Nanobody substitutions against a Pedobacter nucleotidyltransferase

The starting design is a nanobody modelled against nucleotidyltransferase DUF2204 from Pedobacter, possibly a single domain of that protein.

Target: MDILLEDHKQLLLSLLANKVDFILIGGYAVIHYGYERTTSDMDIWLMPDNNNKERLIKALNEFGIIEEDLKILNTIDFSEVFVFSIGEQPNKIDFLTKVQGLNYETANAKKIFFPLKDKKVPIIQYHHLLQIKMIAGRTQDKADVEILQKINQFRENKW

Starting nanobody: QVQLVESGGGVVQTGDSLMLSCTVSGHTSSIRAYGWFRQTPRKQREFVAAITVRSNLMIYGNSVKGRFTVSRDNAKNMVYLRMNSLKPEDTAVYFCAVDLRGSLDNLVLNDADYWGQGTQVTVSS

The two are predicted to dock like this:
Amino acid sequence: MDILLEDHKQLLLSLLANKVDFILIGGYAVIHYGYERTTSDMDIWLMPDNNNKERLIKALNEFGIIEEDLKILNTIDFSEVFVFSIGEQPNKIDFLTKVQGLNYETANAKKIFFPLKDKKVPIIQYHHLLQIKMIAGRTQDKADVEILQKINQFRENKW
Amino acid sequence: QVQLVESGGGVVQTGDSLMLSCTVSGHTSSIRAYGWFRQTPRKQREFVAAITVRSNLMIYGNSVKGRFTVSRDNAKNMVYLRMNSLKPEDTAVYFCAVDLRGSLDNLVLNDADYWGQGTQVTVSS
């Protein structure tokens, strides 16, 4: 996937270097599976664990978020449901601990990878991506499901 | 000293959108984060959203995630709360607040350095 914005690439590399437990989802996952469309942000699904929070804070600091701003995350219990964001469009990055209709453990067991430099980025498995988009059910999610299914059917039916 | 004035409150129907504004004046160079809080008659003040000045790190309370968006306009010293898909449970007085130093890691009520007067949002069925 060579459409990643430079800031998004640098964040992913920092997450990997600091051993943050995460799964890439959302629009970049859709693009990975072959629906070439624009996406306005990067969506990171975090393991809901306070040890993972500490690794994430370290990764965000190395990425360039100043320690003073990161103190606001101290009030968040990662074992609970939450969302936070950094940056502005088109460089916005969303972090979340919960995805409706799928738990992290199940998604993590089936995640796949794509290469980025000398690292491998964990990304949501195809059927799990369809599952969470079907449950979310927004206009773009429905469009994503329909187009991804057509692409996958074409690739399997090499007529 | 920092002064905060909220505006944009009102009465709306379930499902509507509303945008609150907070005009910030005074010694703004020391502000590290802006917050939105709300208070209902039944409960203590609830954290809604926050945004940090240097990095635009944005955090949302569980009850509003996915529906509300916090943002800033640096040139105007304004902070905004875009509220979409409003529910009767969102009925509250909404307060803008600032953190200067030493209070950034405490987003609970009573710990912000300065507060606005509040603006009423009422969402009817």

Structures and binding outcomes here are computed predictions, not measurements. Numbering is sequential along each chain.

The binder's CDR2 lies between a target helix and strand: Thr52 and Ser55 hydrogen-bond to the helix's Asp69, Leu57 and Ile59 cover hydrophobic side chains, and Met58 pairs its backbone with the strand's Ser85. Arg32 of CDR1 forms a salt bridge with target Glu68, CDR3 touches the same helix, and the framework reaches target Val81 and Val83. This design is the first lead.

1. Q: What follows from changing threonine 52 to glycine and serine 55 to aspartate in CDR2, with aspartate 105 to serine in CDR3? A: Predicted binding is greatly reduced, and the model finds no reliable placement. Gly52 cannot keep threonine's hydrogen bond to target Asp69, and Asp55 would bring like charge beside it. Either could matter, as could disturbing position 105's contact with target Lys71.

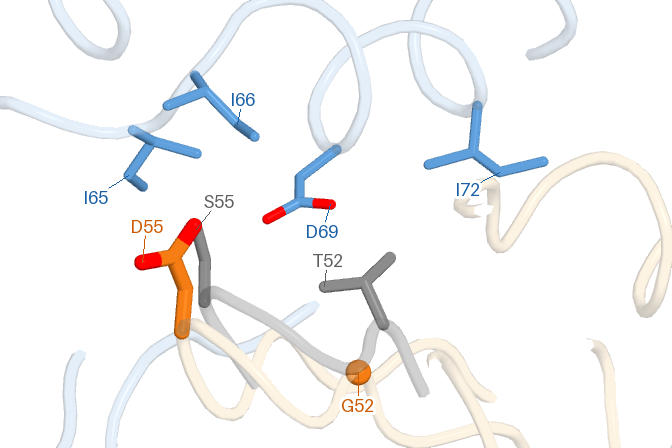
Serine 55 to aspartate and threonine 52 to glycine near target Ile65, Ile66, Asp69 and Ile72, with old side chains gray, new ones orange and target residues blue. Each close-up shows one of several predicted models, with close polar atoms joined by dashes; the description keeps to bonds found in a majority of the models.

2. Q: How does CDR2 take serine 55 to proline and leucine 57 to phenylalanine? A: The mutant ranks far worse, with its position uncertain. Proline lacks the backbone NH and hydroxyl available to Ser55 for bonding to target Asp69. Phenylalanine may also be too bulky where Leu57 meets target Ile72, Leu73 and Ile86.

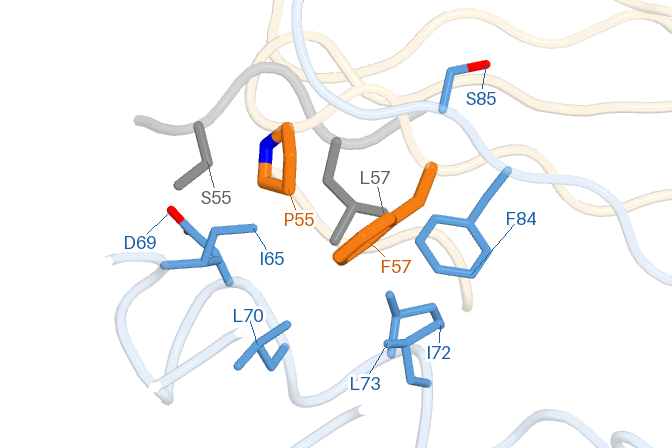
Leucine 57 to phenylalanine and serine 55 to proline, with target residues including Asp69, Ile72, Leu73 and Phe84.

3. Q: What about methionine 58 to arginine in CDR2 and leucine 104 to serine in CDR3? A: Predicted binding is essentially unchanged. Arg58 keeps the backbone pairing with target Ser85 and adds a salt bridge to Glu88, while Ser104 lets go of Glu68. Binder Arg54 and Arg101 replace Arg32 in bridging to Glu68, and Leu57 loses some packing. Gains and losses may cancel, and the starting design stays.

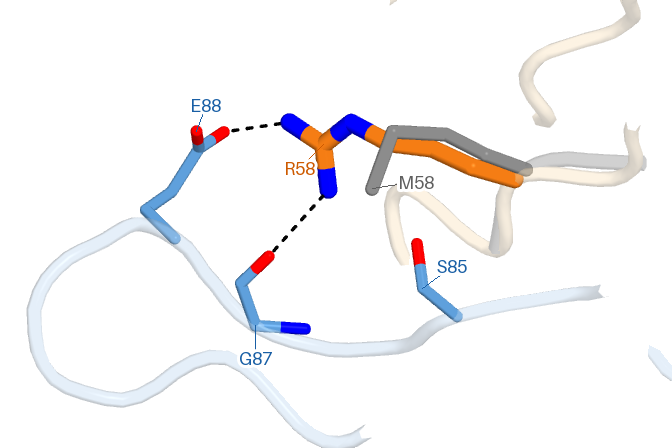
Methionine 58 to arginine beside target Ser85, Gly87 and Glu88.

4. Q: Suppose CDR2 changes threonine 52 to serine and serine 55 to asparagine? A: The mutant outperforms the starting design in silico and becomes the current lead. Ser52 gives up packing but still hydrogen-bonds to target Asp69. Asn55 keeps a backbone bond to Asp69 and adds hydrogen bonds to the backbones of target Ile66 and Gly87; neighbouring Asn56 now pairs with Gly87 too. This wider network plausibly outweighs Leu57's lost packing on target Ile72 and Leu73.

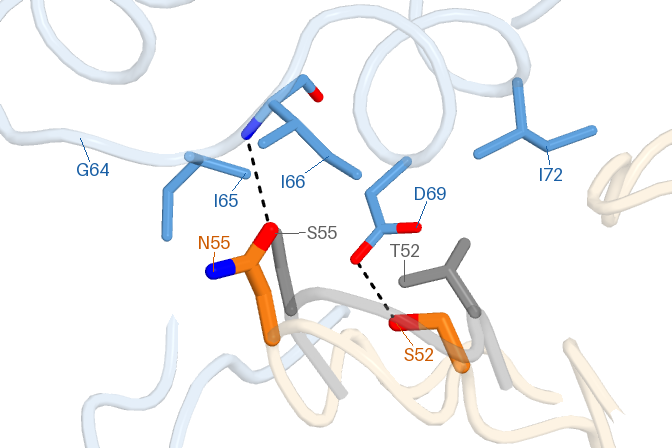
Serine 55 to asparagine and threonine 52 to serine, with target Gly64, Ile65, Ile66, Asp69 and Ile72.

5. Q: What comes of serine 52 to tyrosine in CDR2 with glycine 102 to isoleucine in CDR3? A: The modelled interaction gets much weaker. Ile102 gains packing on target Lys71, Ile72 and Thr75, but Tyr52 trades its hydrogen bond to target Asp69 for packing, and Asn55 loses its bonds to Ile66 and Asp69. The added bulk seems to displace CDR2 from its polar anchors.

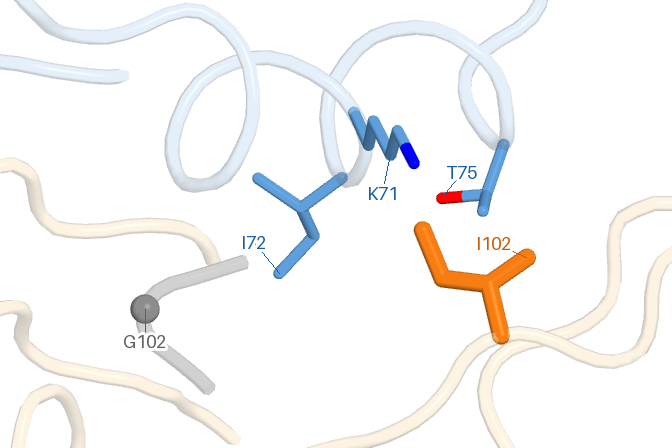
Glycine 102 to isoleucine near target Lys71, Ile72 and Thr75, with the old binder laid onto the new pose.

6. Q: And asparagine 56 to tryptophan in CDR2, with valine 108 to leucine in CDR3? A: By the model, binding is far less likely, and no convincing complex emerges. In the current lead, Asn56 lies against target Gly87 and hydrogen-bonds to Glu88, while Val108 touches Ile72. A large indole may not fit against that loop, though the two substitutions are not separated here.

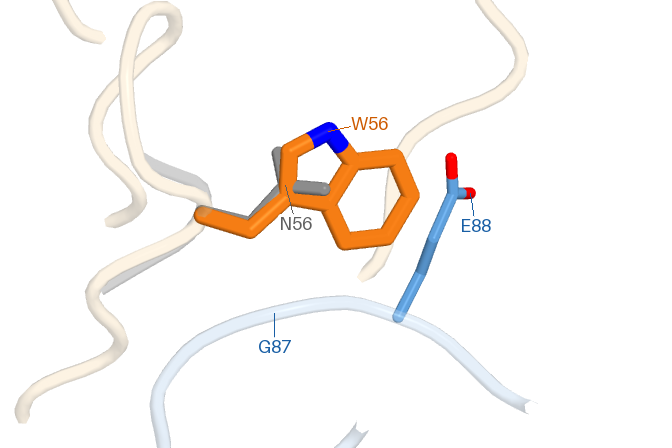
Asparagine 56 to tryptophan by target Gly87 and Glu88.

7. Q: Where do we land with arginine 54 to tyrosine in CDR2, plus aspartate 105 to glutamate and leucine 109 to lysine in CDR3? A: Predicted binding is improved, and all three are carried forward. Tyr54 packs on target Ile66 as arginine did. Position 105 shifts from target Ile72 to Lys71, whose charge should suit glutamate, while position 109 has no lasting contact before or after. Binder Ser103 now packs on target Glu68 and hydrogen-bonds to Asp69, so better seating of CDR3 may contribute.

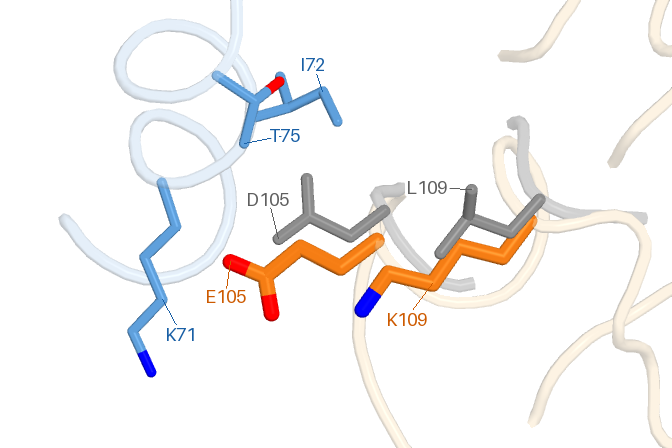
Aspartate 105 to glutamate and leucine 109 to lysine, with target Lys71, Ile72 and Thr75.

8. Q: What happens with leucine 57 to glutamate in CDR2, and glycine 102 to glutamate and serine 103 to phenylalanine in CDR3? A: This mutant underperforms badly in silico and cannot be placed with confidence. Glu57 would put charge where leucine packs on target Phe84, Ile86 and acidic Asp69. Phe103 removes a hydroxyl suited to Asp69, and Glu102 adds acid near target Glu68. Any of these could contribute.

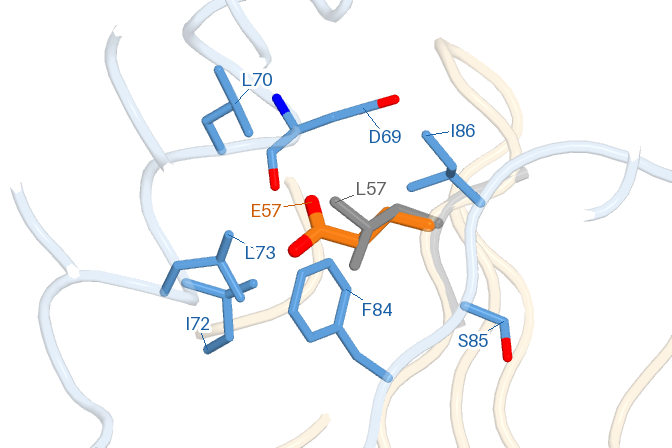
Leucine 57 to glutamate, laid onto the earlier design's pose, among target residues including Asp69, Phe84 and Ile86.

9. Q: Within CDR3, what do glycine 102 to phenylalanine and valine 108 to leucine do? A: The mutant ranks worse than the current lead. Phe102 only grazes target Glu68, as glycine did, and Leu108 packs on Ile72, as valine did. The contacts do not explain the drop.

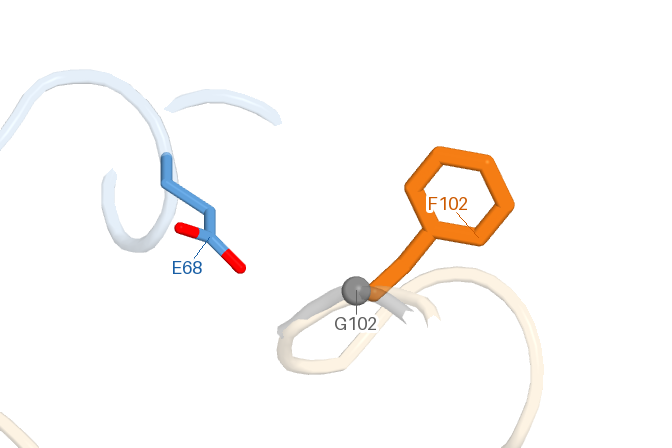
Glycine 102 to phenylalanine near target Glu68.

10. Q: How about asparagine 55 to aspartate and methionine 58 to glutamate in CDR2, with glutamate 105 to serine in CDR3? A: Predicted binding is sharply reduced. Asp55 keeps asparagine's hydrogen bonds but sets a negative charge close to target Asp69. Glu58 gains a salt bridge with target Lys92 while losing packing on Ile86, Ser105 only brushes the helix, and Asn56 loses its backbone bond to target Gly87. Repulsion is a plausible cause among several.

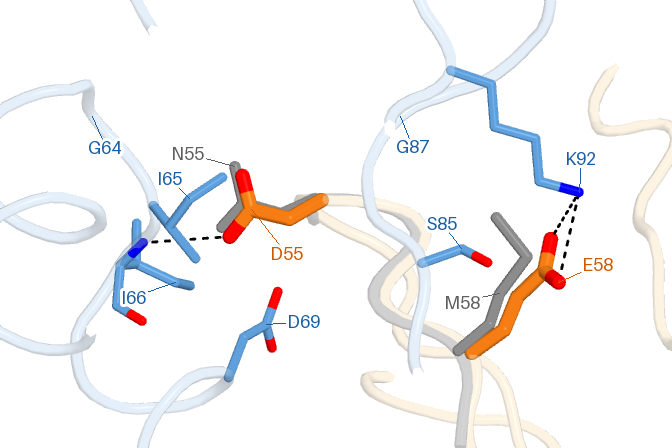
Asparagine 55 to aspartate and methionine 58 to glutamate, with target residues including Asp69, Ser85 and Lys92.

11. Q: What if asparagine 55 to aspartate comes instead with tyrosine 54 to arginine and glutamate 105 to histidine? A: The modelled interaction again gets far weaker. Arg54 still packs on target Ile66 and adds a hydrogen bond to Gly64's backbone, but Asp55 remains close to Asp69, and His105 loses the packing on Lys71. This mutant shares both that repulsion and that lost packing with the previous one, so neither is singled out.

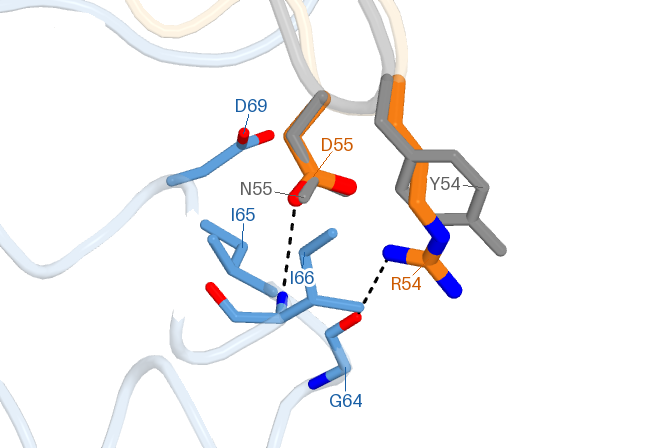
Asparagine 55 to aspartate and tyrosine 54 to arginine, with target Gly64, Ile65, Ile66 and Asp69.

12. Q: How does CDR3 respond to glycine 102 to aspartate and glutamate 105 to glutamine? A: The mutant ranks about level, and the current lead stays. Asp102 forms a salt bridge with target Lys71 but sits near Glu68, so attraction may offset repulsion. Gln105 keeps the packing on Lys71 and adds Ile72, suggesting that reach may matter more than charge here.

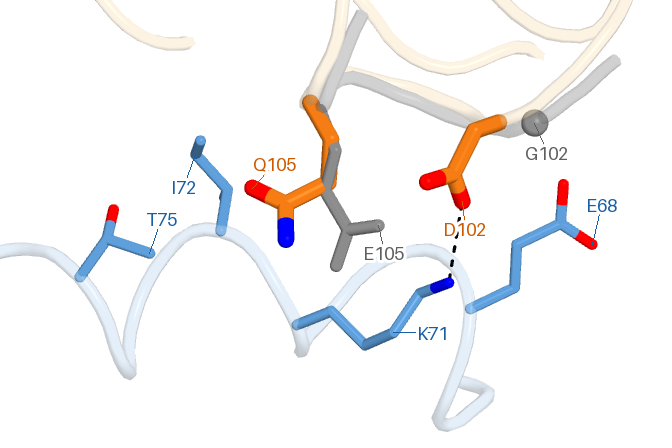
Glutamate 105 to glutamine and glycine 102 to aspartate, with target Glu68, Lys71, Ile72 and Thr75.

13. Q: Back in CDR2, what results from serine 52 to aspartate and leucine 57 to threonine? A: The model makes binding much less likely and offers no dependable pose. Asp52 would swap a hydrogen-bond donor to target Asp69 for a like charge. Shorter, more polar Thr57 would probably cover target Phe84 and Ile86 less well than leucine.

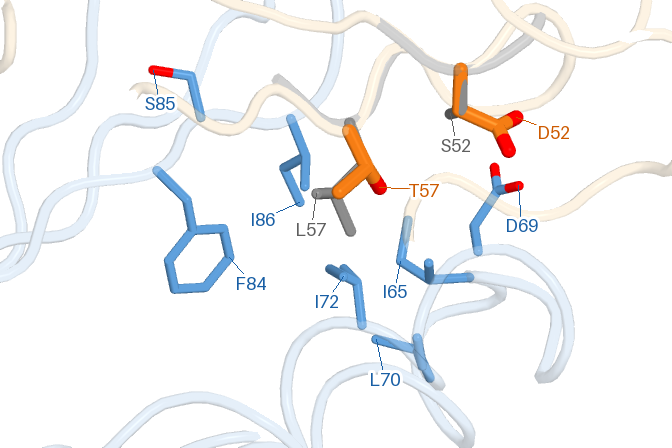
Leucine 57 to threonine and serine 52 to aspartate, laid onto the earlier design's pose, with target residues including Asp69, Phe84 and Ile86.

14. Q: What is the effect of tyrosine 54 to isoleucine in CDR2 and glycine 102 to lysine in CDR3? A: The modelled interaction gets stronger, making this the current lead. Ile54 keeps the packing on target Ile66, Lys102 only skims Glu68, and Ser103 gains packing on Asp69. An aliphatic partner may suit Ile66, and positive charge may suit the acidic helix, but such similar contacts leave the reason uncertain.

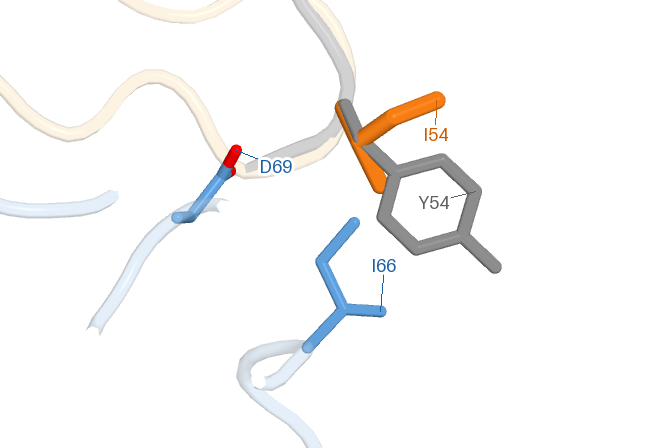
Tyrosine 54 to isoleucine beside target Ile66 and Asp69.

15. Q: What follows from arginine 32 to asparagine in CDR1, asparagine 56 to serine in CDR2 and leucine 104 to isoleucine in CDR3? A: The mutant ranks far worse. Asn32 loses the salt bridge to target Glu68, and Ser103 also loses its hold on that residue. Ser56 keeps the Gly87 contacts and hydrogen-bonds to target Glu88, while Ile104 still packs on Ile72. Leaving Glu68 without these partners is the likeliest explanation.

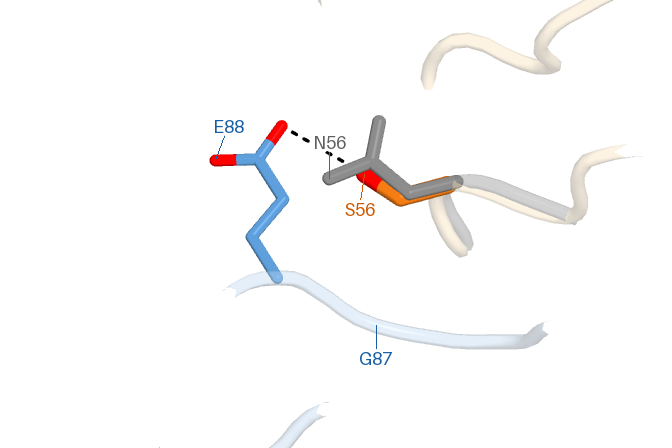
Asparagine 56 to serine by target Gly87 and Glu88.

The best design overall is mutant 14, which carries Ser52, Ile54, Asn55, Lys102, Glu105 and Lys109. It ranks far better than the start, with a confidently predicted interface.

Final nanobody: QVQLVESGGGVVQTGDSLMLSCTVSGHTSSIRAYGWFRQTPRKQREFVAAISVINNLMIYGNSVKGRFTVSRDNAKNMVYLRMNSLKPEDTAVYFCAVDLRKSLENLVKNDADYWGQGTQVTVSS

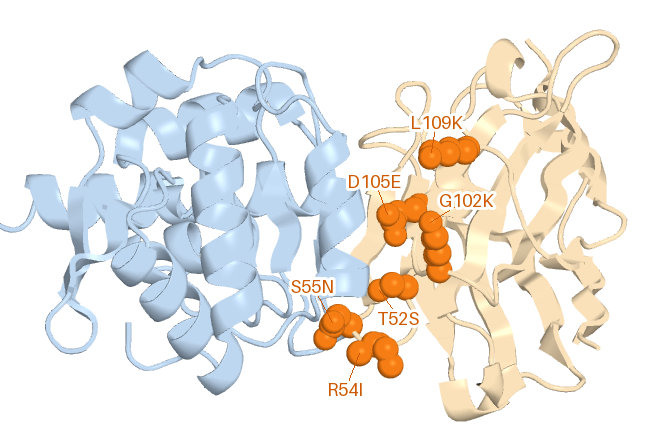
The whole final complex, target pale blue and binder pale orange, with side chains that differ from the start as orange spheres.

So what does this target want? The predictions favor small, neutral hydrogen-bonding residues around its Asp69, namely binder Ser52, Asn55 and Ser103, and a positive partner for its Glu68, here Arg32. They favor backbone pairing from binder positions 55, 56 and 58 to target Gly87 and Ser85. Aliphatic side chains cover the hydrophobic surface: Ile54 on target Ile66, Leu57 on Phe84 and Ile86, and Ile59, Leu104 and Val108 on Ile72. At binder position 105, glutamate or glutamine reaches target Lys71.

The predictions disfavor mutants with acids at binder positions 52, 55 or 57, proline at 55, aromatic bulk at 52, 56, 57 or 103, or large hydrophobic residues at 102. Every substitution was tested in combination, so these preferences remain inferences.